Client: The target is an alpha/beta fold hydrolase from Acinetobacter.

Target sequence: YSPAISAASGIDIQNVLQQERAWAGLQTKHLKVGDIEWVYSESGNSSKPTIILIHGLAGSRDNWNRVAYNLTPYYHVIIPDLPAHGDTKIPNDFDLSIPNLTEKLRRFAEAGHFEKNVHIAGHSMGGALALL

Starting nanobody: EVQLVESGGGQVETGGSLRLSCQASGSTSSIELMAWFRQRPGKEREFVATILVGNGGTTYGSSVKGRFTISRDNAKSTVYLQMNSLKPEDTAVYYCYAVLSYSDSWGQGTQVTVSS

Consultant: All the structures and outcomes we discuss are computed predictions, not experimental measurements.

Client: Numbering sequentially along each chain, how does N to D at position 55 of the binder compare with the starting design in predicted affinity?

Consultant: It matches the start closely. Neither side chain at this CDR2 position stays in touch with the target, so the added negative charge has no obvious partner. Binder E32 loses its contact with target A121, at no apparent cost. N55 stays.

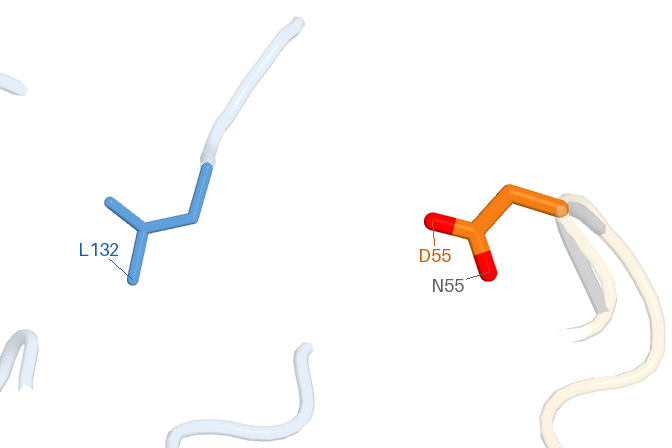
N to D at position 55 near target L132, with the old binder laid onto the new pose; close-ups show the old side chain gray, the new one orange and target residues blue. Dashes in these pictures mark polar contacts in a single prediction; the text follows the consensus of the predictions, so the two can differ.

Client: Is it correct to say that S to D at position 101 is predicted to outperform the start?

Consultant: No, it underperforms badly. In CDR3, S101 rests against target H123, whereas with aspartate the binder cannot be placed reliably. A charge may be hard to accommodate in this design, but there is no dependable structure to confirm that. We keep serine.

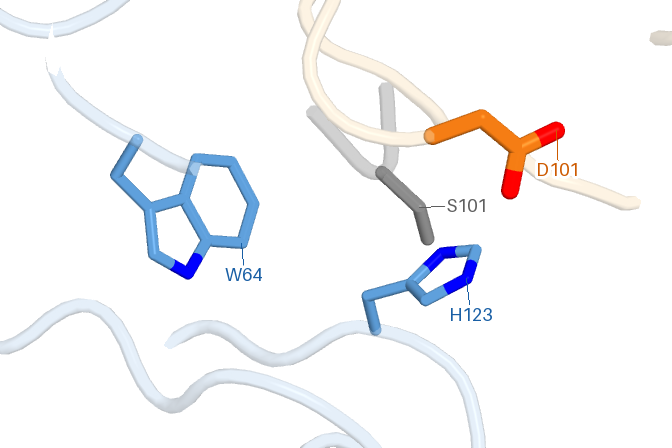
S to D at position 101, with target W64 and H123.

Client: For predicted binding, is E to D at position 32 an improvement or a regression?

Consultant: A regression. E32, in CDR1, lies against the target's strand residues A121 and G122, and the variant's position on the target is uncertain. Aspartate keeps the charge but is a carbon shorter, so reach may be what matters. E32 stays.

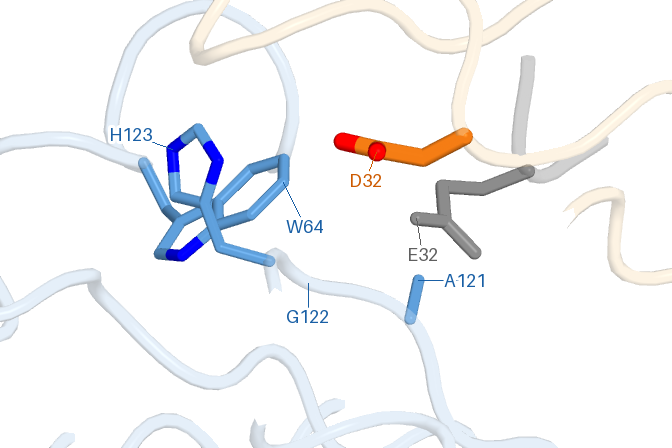
E to D at position 32, with target W64, A121, G122 and H123.

Client: Imagine a binder differing from the start only by L to V at position 33. How would its affinity compare?

Consultant: It is predicted to be lower. This CDR1 leucine only grazes target I51, and valine leaves no trustworthy complex. So light a contact hardly explains the loss; perhaps leucine also supports the binder's own loops. We keep it.

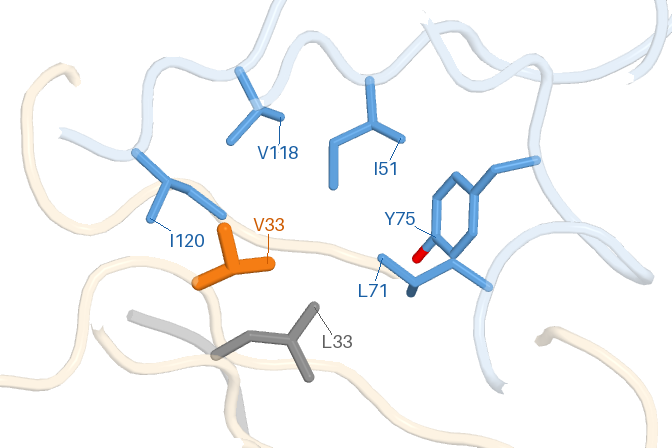
L to V at position 33, with target I51, L71, Y75, V118 and I120.

Client: Would you expect L to F at position 52 to loosen the binder's hold?

Consultant: No, the predicted hold tightens. L52, in CDR2, sits against target H119. Phenylalanine keeps that contact and also reaches I51, another target strand residue. The added hydrophobic contact plausibly accounts for the gain over leucine. This becomes the best design so far, and we carry F52 forward.

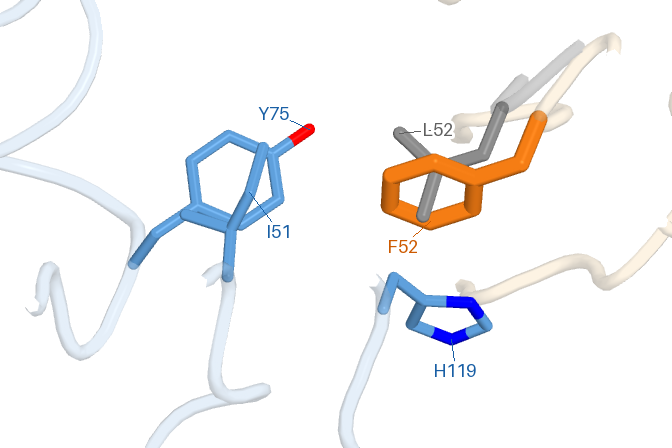
L to F at position 52, with target I51, Y75 and H119.

Client: How does Y to A at position 102 compare with the best design so far?

Consultant: Its predicted affinity falls short. Y102, in CDR3, nestles against target H55, N63, W64 and H123 and hydrogen bonds to the backbone of G56. Alanine retains only N63 and W64, probably being too small to fill the site. Elsewhere, binder T50 gains packing against target Y75, but binder Y97 loses target L71 and binder S101 loses target H123. Tyrosine stays.

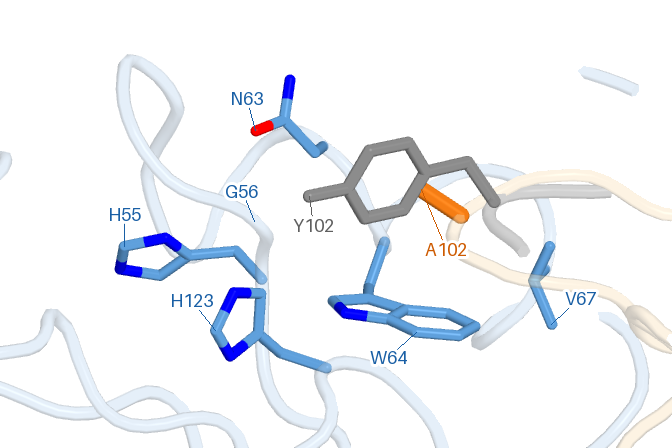
Y to A at position 102, with target H55, G56, N63, W64, V67 and H123.

Client: Is it fair to say that S to T at position 103 beats the best design so far?

Consultant: No, predicted binding is on par. Both residues merely brush target V67 from CDR3, so the extra methyl group seems to have little to do. A hydrogen bond appears between binder E32 and the backbone of target G122, without a clear benefit. We keep S103.

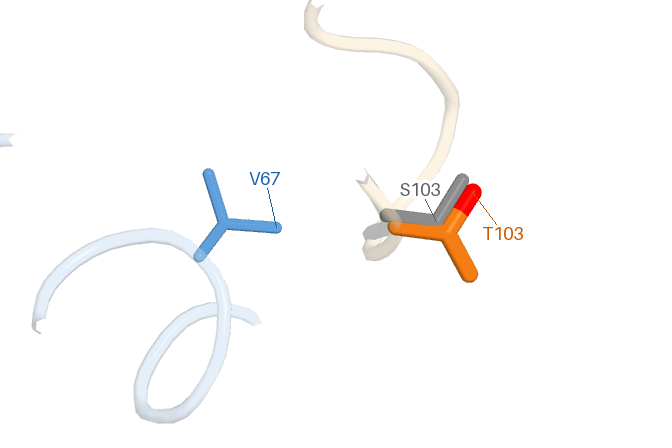
S to T at position 103, with target V67.

Client: Is Y to N at position 97 a step forward or back for binding?

Consultant: A large step back, as predicted. Y97, at the base of CDR3, lies against N70 and L71 on a target helix. With asparagine, no convincing binding arrangement emerges. A small polar amide probably cannot replace the broad surface that the ring offers. Y97 stays.

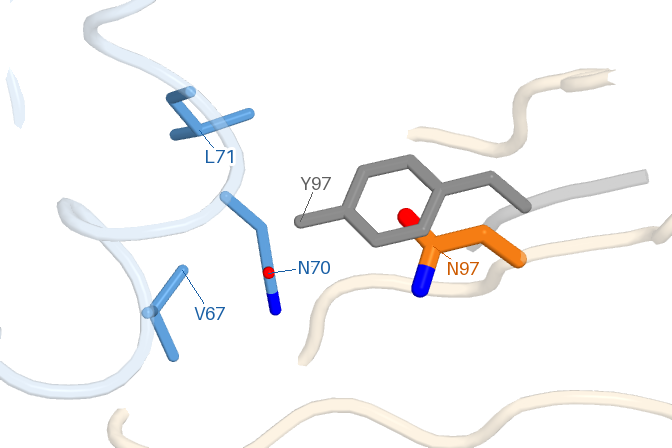
Y to N at position 97, with target V67, N70 and L71.

Client: Suppose the only replacement in the best design so far is Y to F at position 102. What happens to affinity?

Consultant: The computed affinity drops. Phenylalanine still meets target H55, N63 and W64, but loses the H123 contact and the hydrogen bond to the G56 backbone. Since it differs from tyrosine only by the hydroxyl, that group appears to help anchor the side chain, and a ring alone is not enough. We keep tyrosine.

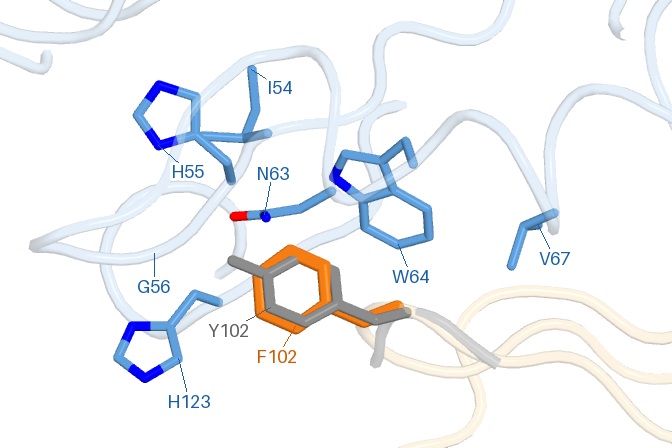
Y to F at position 102, with target I54, H55, G56, N63, W64, V67 and H123.

Client: With F52 now in place, would you expect S to D at position 101 to weaken the hold?

Consultant: No, the predicted hold is essentially unchanged. In this background, serine both touches target H123 and hydrogen bonds to it. Aspartate keeps the touch but not the bond, while binder E32 gains a hydrogen bond to the target's G122 backbone. The same replacement was very costly with L52, so its effect seems to depend on the rest of the interface. S101 stays.

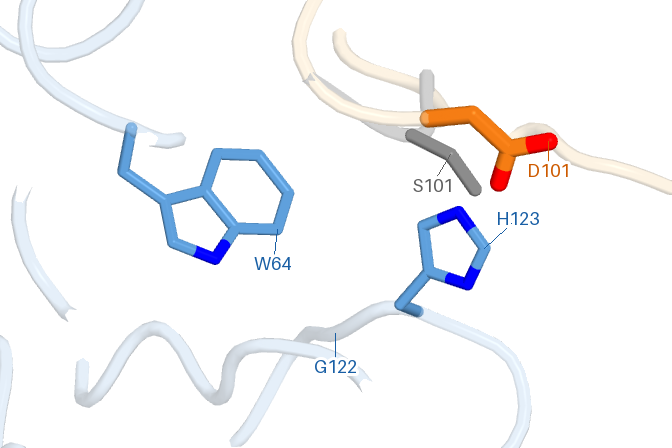
S to D at position 101, with target W64, G122 and H123.

Client: How does T to V at position 59 measure up against the best design so far?

Consultant: The two are closely matched in predicted affinity. At this CDR2 position, threonine and valine both rest against target P49 and H119. They have nearly the same shape, which suggests the hydroxyl adds little in this design. We keep threonine.

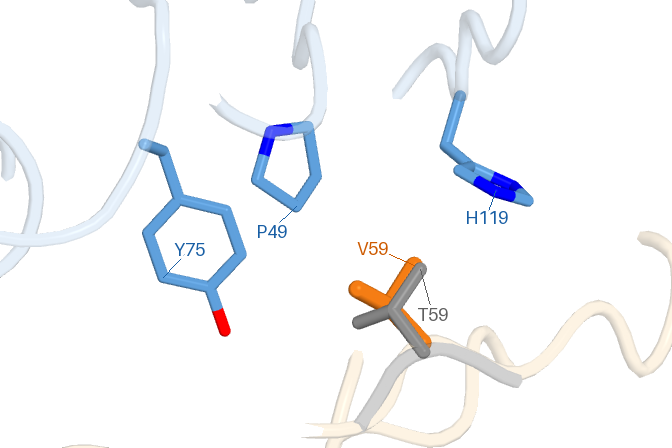
T to V at position 59, with target P49, Y75 and H119.

Client: Would it be correct to say that Y to R at position 97 outperforms the best design so far?

Consultant: No, it is predicted to bind far more weakly. Tyrosine's packing against target N70 and L71 gives way to a complex too uncertain to interpret. Arginine is large, but also flexible and charged, probably a poor substitute for a flat ring beside leucine. Y97 stays.

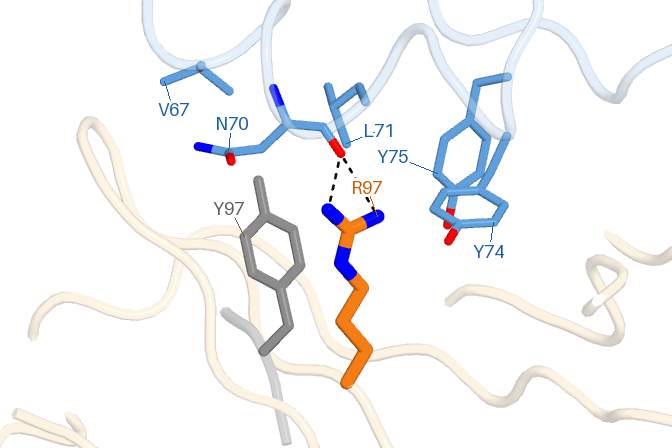
Y to R at position 97, with target V67, N70, L71, Y74 and Y75.

Client: Is Y to T at position 97 an improvement or a regression?

Consultant: A severe regression in predicted binding, again without a reliable placement. Threonine has a hydroxyl, but is probably too short to cover target N70 and L71 as tyrosine does. Taken with asparagine and arginine, this suggests the helix favors a broad aromatic partner. We keep Y97.

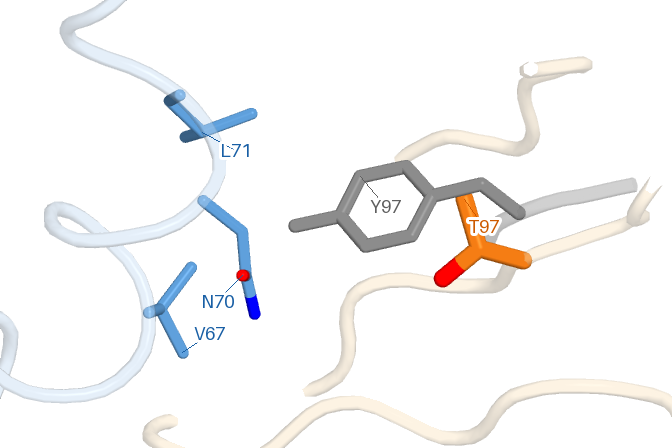
Y to T at position 97, with target V67, N70 and L71.

Client: Imagine changing only D to Y at position 104. How would affinity compare with the best design so far?

Consultant: It is expected to be much lower. D104, in CDR3, touches target V67 and hydrogen bonds to N70, and the tyrosine variant finds no credible fit. A bulky ring may crowd the helix while removing the carboxylate that accepts the bond. Aspartate stays.

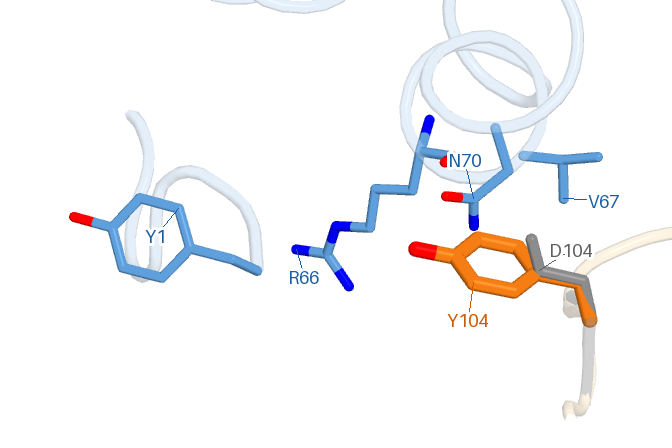
D to Y at position 104, with the variant laid onto the earlier design's pose, beside target Y1, R66, V67 and N70.

Client: Would you expect Y to M at position 102 to loosen the hold?

Consultant: Yes, the modelled hold loosens. Like alanine, methionine keeps target N63 and W64 but loses H55, H123 and the hydrogen bond to G56. Every replacement tried here gives up that bond and the H123 contact, suggesting that the site needs the ring and hydroxyl together. Y102 stays.

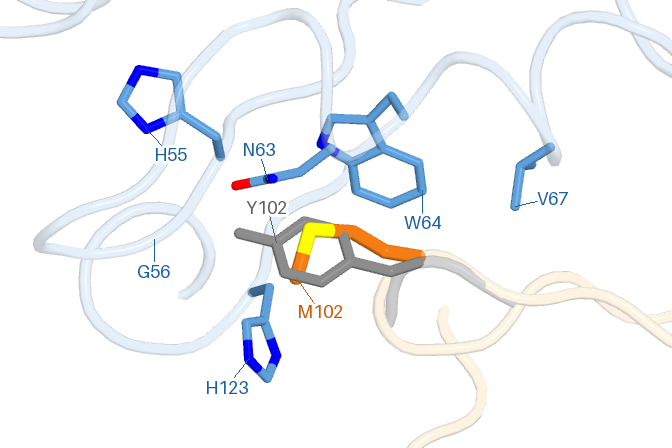
Y to M at position 102, with target H55, G56, N63, W64, V67 and H123.

Client: How does F to T at position 52 compare with the best design so far?

Consultant: It outperforms it by a wide margin in predicted affinity. Phenylalanine lies against target I51 and H119; threonine gives up that packing and hydrogen bonds to H119 instead. Binder T59 also gains a hydrogen bond to H119, binder T50 now packs against that histidine, and framework residue F37 meets target Y75. My inference is that phenylalanine improves on leucine through extra contact, but a small polar residue does better still by pairing with the histidine and letting its neighbors close in. We carry T52 forward.

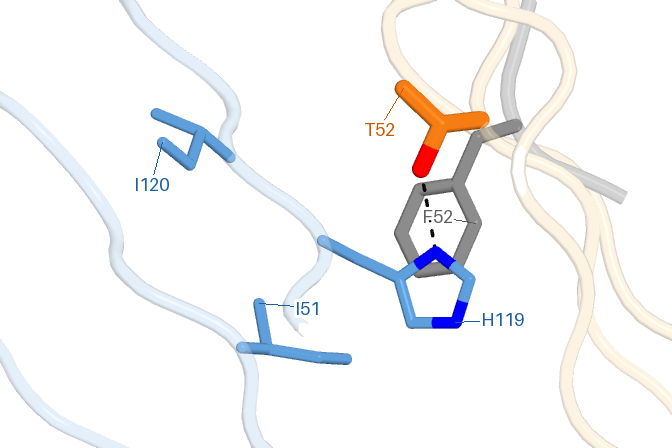
F to T at position 52, with target I51, H119 and I120.

Client: Which design is best overall?

Consultant: That one. It differs from the start only by L to T at position 52, is predicted to bind far better, and has a confidently modelled interface.

Final sequence: EVQLVESGGGQVETGGSLRLSCQASGSTSSIELMAWFRQRPGKEREFVATITVGNGGTTYGSSVKGRFTISRDNAKSTVYLQMNSLKPEDTAVYYCYAVLSYSDSWGQGTQVTVSS

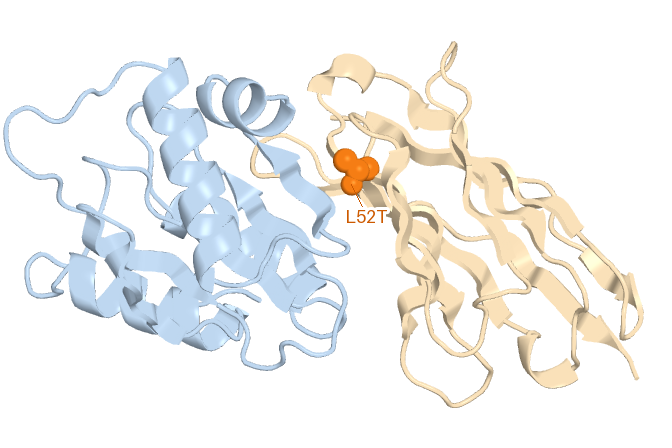
The whole final complex, with the target pale blue, the binder pale orange and the side chain that differs from the start as orange spheres.

Client: So what does this target want from a binder?

Consultant: The predictions favor small hydroxyl-bearing residues around target H119, with binder T52 and T59 hydrogen bonding to it and T50 packing alongside. Valine at 59 was tolerated, but only tried beside F52. They favor tyrosine at 102, spanning target H55, N63, W64 and H123 and bonding to the G56 backbone. Along the target helix, they favor aromatic Y97 against N70 and L71, and compact D104 bonding to N70. Binder F37 and F47 cover target Y74 and Y75, and V99 meets W64 and V67, though these positions were never varied.

The predictions argue against shortening binder E32 or L33, removing the ring at 97 or the hydroxyl at 102, and putting a bulky ring at 104. Aspartate at 101 is risky and brings no gain, while the conservative replacements at 55 and 103 make little difference.